# Fitting a minibinder to a Brochothrix shape-determination factor

A methionine sits on one of the target's helices, its long, flexible side chain close to leucines and ringed by lysines and arginines. The protein is a Brochothrix factor involved in shape determination, with an RNA-binding fold, and its partner here is a 63-residue minibinder. All structures and outcomes below are computed predictions, not laboratory measurements.

Target: METVYQHFRPSERAFIDTATGWVTSAENQYSPYLTPFIDPRQAYILKTLVAQTPDFLLKEAEWAKQHERRRYLIRPDYYEVSEADFELSLLSIRYPSKFSTLTHPHILGALMNVGMKREVFGDILNVDQAWQIVVEKEVSNYVILNLTKIGAINVQLSEVDSSEALSVPNDYEDRFVTVSSMRLDTVIAGVYNISRQKVKTMIESGLVKVNWQQVENATFECSENDMLSVRKHGRILIIDQVGKSKKDKLKLNVKVK

Starting binder: MAGEPGFDPDDPDQVREMLDFFEAAFFDRNPGATREELIAAQREASDYLFGPDSVIAEVIAER

This is the structural model for those sequences.
Amino acid sequence: METVYQHFRPSERAFIDTATGWVTSAENQYSPYLTPFIDPRQAYILKTLVAQTPDFLLKEAEWAKQHERRRYLIRPDYYEVSEADFELSLLSIRYPSKFSTLTHPHILGALMNVGMKREVFGDILNVDQAWQIVVEKEVSNYVILNLTKIGAINVQLSEVDSSEALSVPNDYEDRFVTVSSMRLDTVIAGVYNISRQKVKTMIESGLVKVNWQQVENATFECSENDMLSVRKHGRILIIDQVGKSKKDKLKLNVKVK
Amino acid sequence: MAGEPGFDPDDPDQVREMLDFFEAAFFDRNPGATREELIAAQREASDYLFGPDSVIAEVIAER
């Protein structure tokens, strides 16, 4: 318990406690436990907890490995995992695509109106004019029956096989950057090559998130596996520190989109 | 608040677009509803879906 908290931030304790409860439940019953949809930082924490748990392994659905939000199966090592264990449904959106344009906000607004919680659906996938929604199996029929219009556009959702999952291109670009410190303002400034003063203003104005949480403190200390979201610029995933420059600056390996 | 790769809840323009599409669906399902009822429904659904969020709350207040 206390040793686990030493590896993570105090702000993450609530999730660590929740995830510890999931692992404890699986241990006590010596049986698999299926998580809700969780984000990549939460998944990293869970992977750490399971790695410290003898005889237990963690698995995600193979067809959904590239998705940002995933469900995970915490399972004893004897348990043979099947696709059905993840209780996922892949919904395709049929609509008059030659005459209509959909965007993520359109679909989110419609899902919001039919009463869907964020935790019961994962990624909304888009390639060209094709759209799919990943949901928990339990809510699949409800969504199909109730999501029949998006704005003025008549739509028909249907469940499709996971082999038909859209292959969304990975827009992240690998980069090396040199920064003077791991401060939030310094990292953002170095990645986007904009003045540190401008970045500080952006952070203090609430335009930056770290791991999906707004951060207004420009001196926030970033670390490996942090996802930074900078409004109107994009996302930065900090992979690792690969050394120091001759001027004693930090060399970072990042992914940017 | 959970992210969505193609949606930025900190972008007021995307939030307005989402809320506009909510509004269209809301009045289709609730003919004769008032604007006050729409605003209340948007606040409730936003809190349910995303949790409290300052940008979404600000955009709803503008409407």

The starting binder is the current lead. It has no reliable predicted placement on the target, so its contacts are unknown.

## F21->L, A45->S and S54->N

Do these changes, one in each binder helix, improve recognition of the target? No, predicted recognition worsens. The binder still has no dependable position, so contacts cannot explain why.

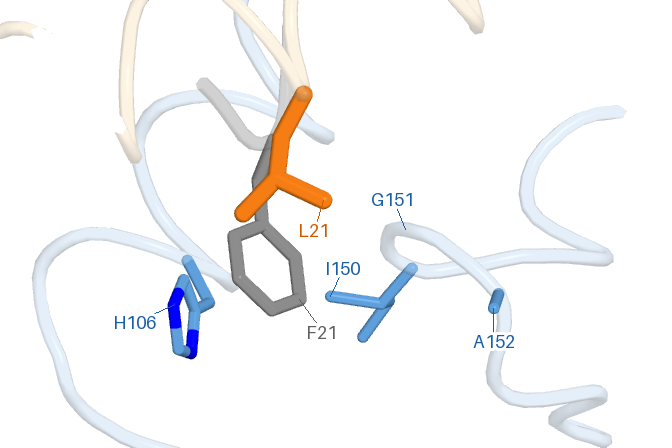
F21->L near target H106, I150 and G151, with the old side chain gray, the new one orange and target residues blue. The close-ups each come from a single predicted structure, whose polar contacts are dashed; the discussion ignores those that don't recur across predictions.

## P5->A, F21->M and F22->Q

How would binding shift if the binder gave up a proline in its opening loop and two rings on its first helix? It would likely weaken. Placement remains uncertain, and the starting sequence stays.

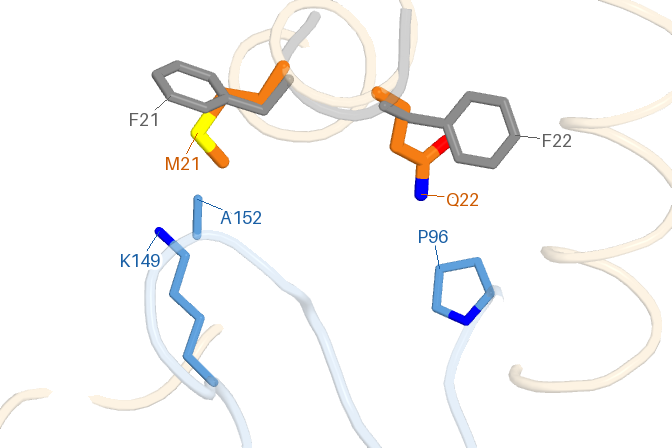
F22->Q and F21->M near target P96, K149 and A152, with the old binder laid onto the new pose.

## P9->Y

Would swapping this loop proline for tyrosine make the binder better? Probably not; it looks worse. Proline may usefully stiffen the loop, but there is no trustworthy interface to check that against.

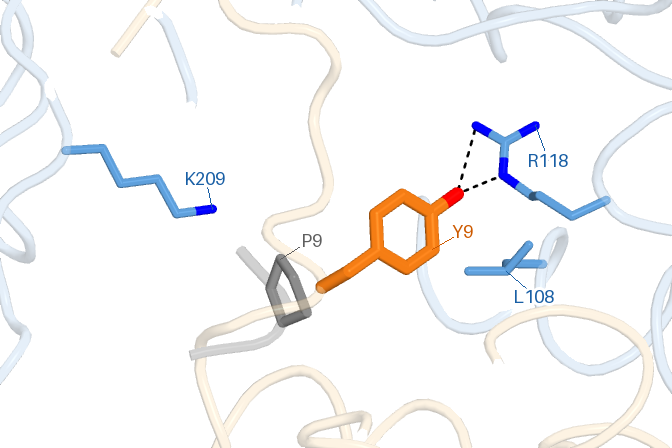
P9->Y with target L108, R118 and K209.

## D11->W, F22->W and A45->Y

Do large aromatics in the loop and the first two helices improve recognition? No, it is predicted to decline. The extra bulk yields no clear docking position.

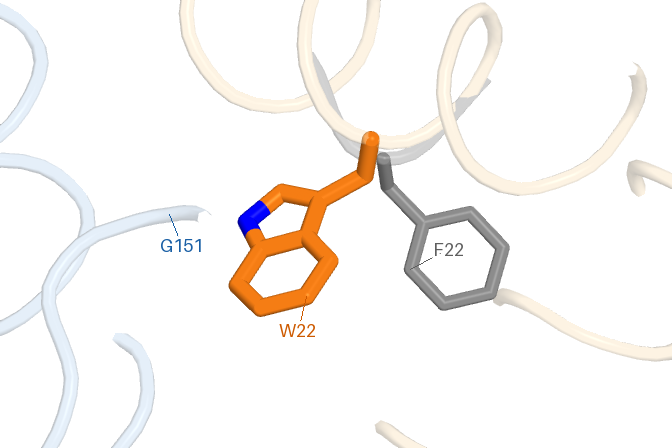
F22->W near target G151, with the old binder overlaid on the new pose.

## D11->E and F21->W

What would a longer acid in the loop and a larger ring on the first helix do to binding? They would probably weaken it. The modelled complex is too uncertain to supply a reason.

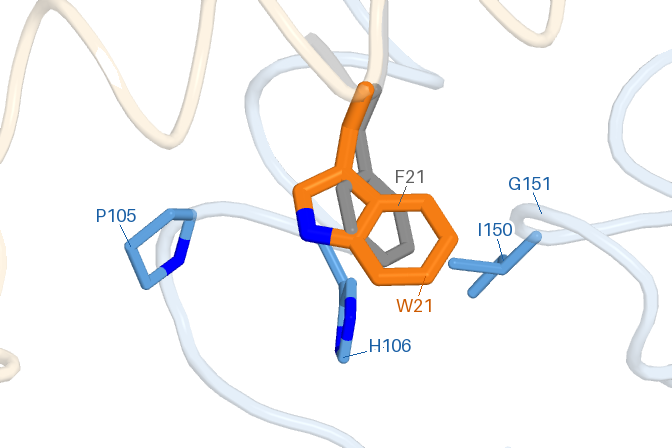
F21->W with target P105, H106, I150 and G151.

## D8->E, E17->Q and F22->Y

Would these conservative changes to the loop and first helix make a better binder? Probably not; this design also looks worse. Its position is unresolved, and the starting binder remains the current lead.

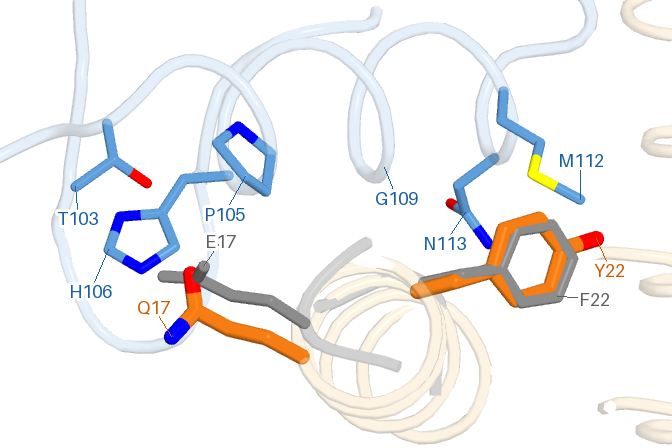
E17->Q and F22->Y with target P105, H106, M112 and N113.

## G3->Y, E4->W and P5->S

Does rewriting three consecutive residues of the opening loop improve recognition? Yes, predicted recognition improves, and this becomes the current lead.

The binder now has a credible placement. Its W4 rests against target L108, S5 forms a backbone hydrogen bond with target H104, and Y3 grazes target E68 and R235. Tryptophan plausibly gives the loop a hydrophobic anchor that glutamate could not, though the gain belongs to the three changes together.

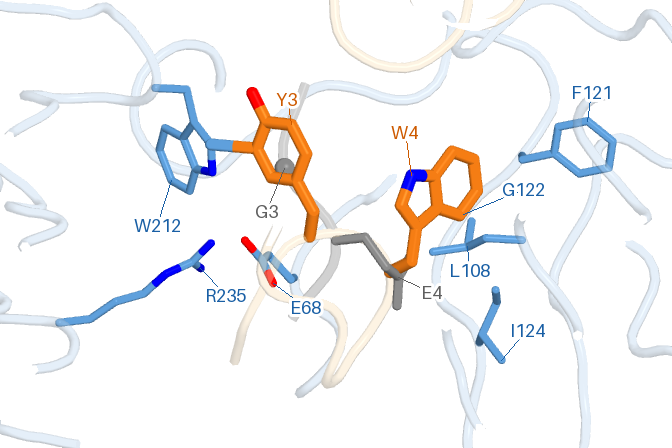
E4->W and G3->Y with target E68, L108, I124, W212 and R235.

## L49->W

Binder L49, on the second helix, lies against target M112 and F121. How would binding shift with tryptophan here? It would probably strengthen greatly, and the change joins the current lead.

W49 keeps both partners and also reaches target L108, L111 and R118. The broad indole seems to fill a hydrophobic patch that leucine only partly covers. Elsewhere, binder D28 gains a salt bridge to target K149 and binder F50 meets target M112, while binder E17 loses its hold on target P105 and H106. Since this change comes alone, it earns the credit.

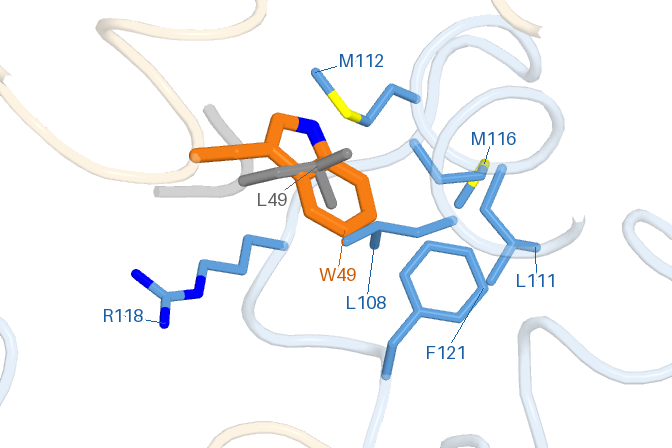
L49->W among target L108, L111, M112, R118 and F121.

## P9->W, E17->N and F50->W

Binder P9 skims target K209 and R235, binder E17 brushes target T103, P105 and H106, and binder F50 presses on target L108 and M112. Would replacing all three help? Probably not; the design looks far worse and is dropped.

The binder no longer docks reliably. A second tryptophan beside W49 may crowd the patch, but either of the other changes could be responsible.

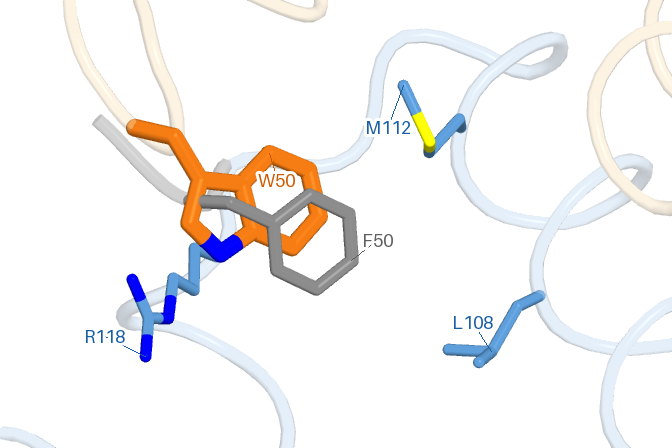
F50->W with target L108, M112 and R118.

## D10->T, Q14->M and E17->L

Binder D10 forms a salt bridge with target K209 and a backbone hydrogen bond with target R231. Binder Q14 leans on target P105, which E17 only brushes. Do less polar residues here improve recognition? No, it worsens sharply in the prediction.

T10 touches target K209 without pairing charges, and M14 and L17 both meet target P105. Target R231 loses its contacts with binder positions 10, 55 and 58. Loosening this polar edge may cost more than the added hydrophobic contact returns.

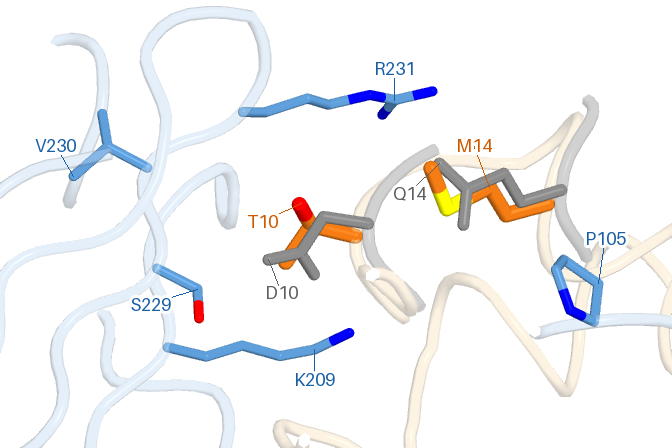
D10->T and Q14->M with target P105, K209 and R231.

## F22->H and F50->I

Binder F22 covers target G109, M112 and N113, while F50 sits on target L108 and M112. How would binding respond to histidine and isoleucine? It would probably not shift, so the current lead stays.

H22 still meets target G109 and M112, but I50 makes only glancing contacts, and binder E58 loses its salt bridge to target R231. New hydrogen bonds, from binder A25 to target N113 and binder Y48 to target E119, may compensate.

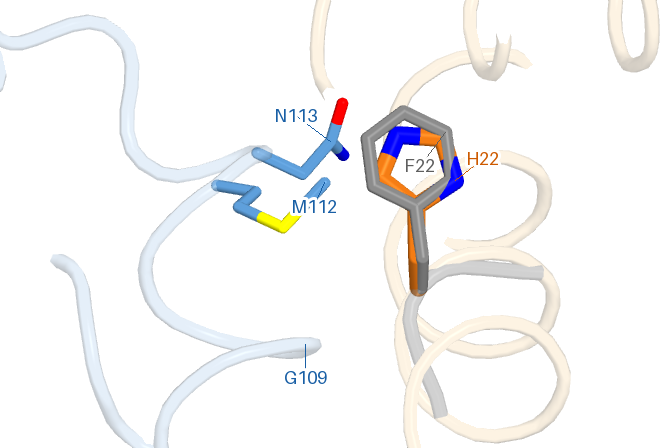
F22->H with target G109, M112 and N113.

## D8->R, F21->A and F50->L

Binder D8 pairs with target R235, F21 contacts target H106, I150 and G151, and F50 lies on the hydrophobic patch. Would a reversed charge and two smaller side chains make the binder better? Probably not; it looks unchanged, and none is kept.

The salt bridges from binder positions 8 and 10 disappear, and L50 touches the target only lightly. A21 fits against target H106 and G109, while binder E17 and Y48 gain hydrogen bonds to target T103 and E119. Gains and losses seem to balance.

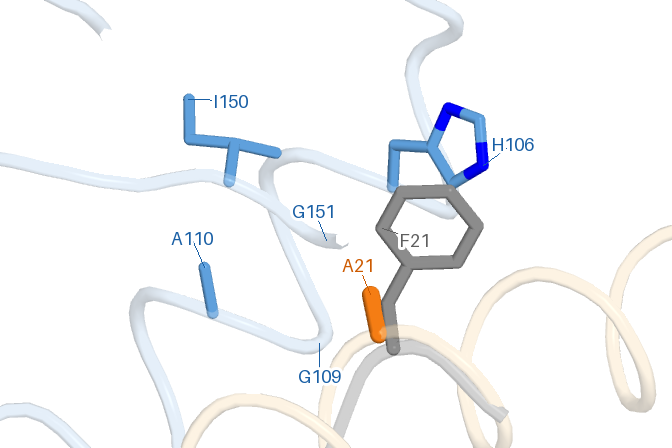
F21->A with target H106, G109, I150 and G151.

## R29->N and Y48->E

On the first helix, binder R29 hydrogen-bonds to the backbone of target N146; on the second, Y48 rests against target K117. Do asparagine and glutamate improve recognition? Yes, it is predicted to improve, and both enter the current lead.

N29 hydrogen-bonds to target N113, and E48 stays against target K117. In the binder's loop, Y3 engages target E68 and R235 more closely, and W4 adds target R118. A more negative binder may suit this basic surface, although E48 shows no salt bridge and neither change is tested alone.

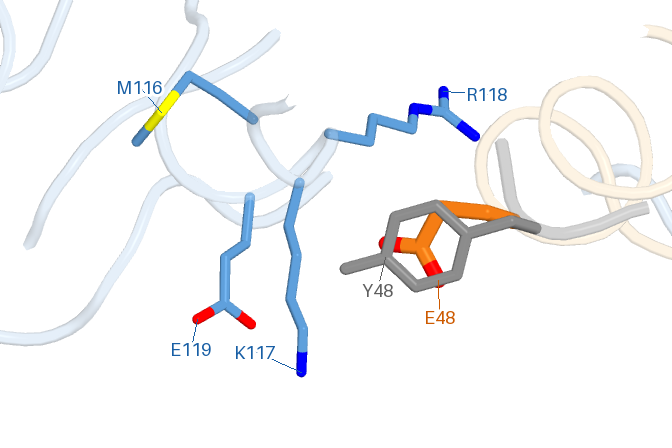
Y48->E with target M116, K117, R118 and E119.

## W4->R, M18->L and E48->V

Binder W4 nestles among target R69, L108, R118 and I124. M18 touches target P105, L108 and M112, and E48 touches target K117. Where would these three changes take binding? It would likely weaken a great deal, and the current lead stands.

R4 lands beside target R235, positive against positive, and binder Y3 loses its contacts with target E68, W212 and R235. L18 stays on the target helix, while V48 merely grazes target R118. Trading an aromatic anchor for repulsion is a likely cause, though the other changes may contribute.

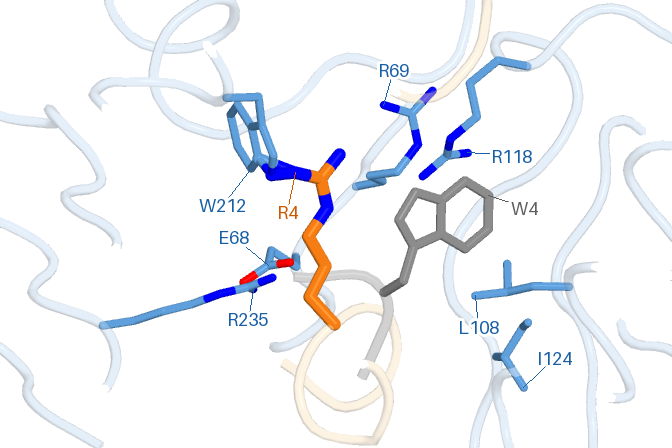
W4->R with target R69, L108, R118, I124 and R235.

## Y3->F, F21->L and A25->M

Binder Y3 lies against target E68, W212 and R235, F21 against target H106, I150 and G151, and A25 against target N113. Would these hydrophobic replacements improve the binder? Probably not; it looks about the same, and they are left behind.

F3 moves to target R69, L108, D123 and I124. L21 keeps target H106 and I150, and both L21 and M25 reach target A110. The binder apparently exchanges one packing arrangement for a comparable one.

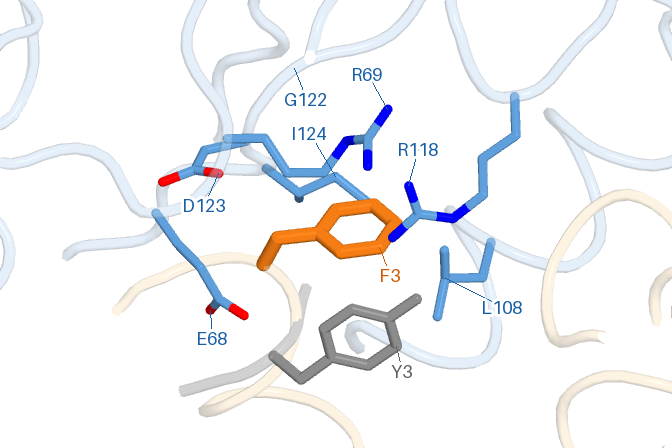
Y3->F with target R69, L108, D123 and I124, with the old binder laid onto the new pose.

## What this target wants

The best design carries G3->Y, E4->W, P5->S, R29->N, Y48->E and L49->W. It is predicted to be far better than the start, with a confidently modelled interface.

Final binder: MAYWSGFDPDDPDQVREMLDFFEAAFFDNNPGATREELIAAQREASDEWFGPDSVIAEVIAER

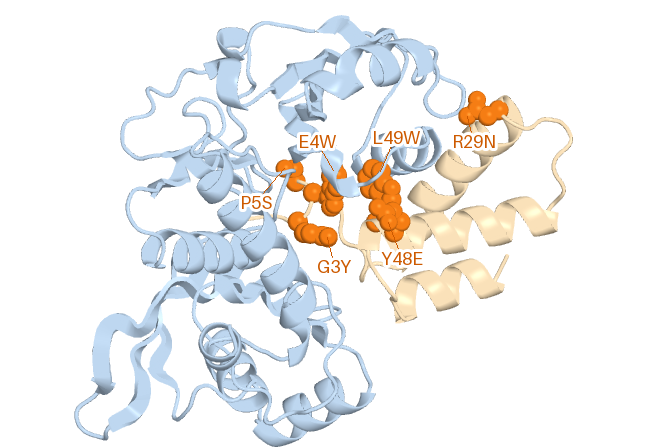
The final complex, with the target pale blue, the binder pale orange and side chains that differ from the start as orange spheres.

The predictions favor hydrophobic cover for target L108 and M112. Tryptophan at binder position 49 has the clearest support, with M18, F22 and F50 packing nearby. They also favor an opening loop with an aromatic at position 3, tryptophan at 4 and serine at 5.

Around that core, acidic and polar side chains suit the target's basic rim. Binder D8 pairs with target R235, D10 and D53 with target K209, and D28 with target K149, while N29 and E48 help as a pair. Not every salt bridge appears essential, and binder positions 21, 22 and 50 accept smaller residues in the combinations tried.

The changes to avoid are less certain, because each comes with others. The predictions argue against a positive charge in place of W4, extra bulk at position 50, and less polar replacements at positions 10, 14 and 17 that release target R231.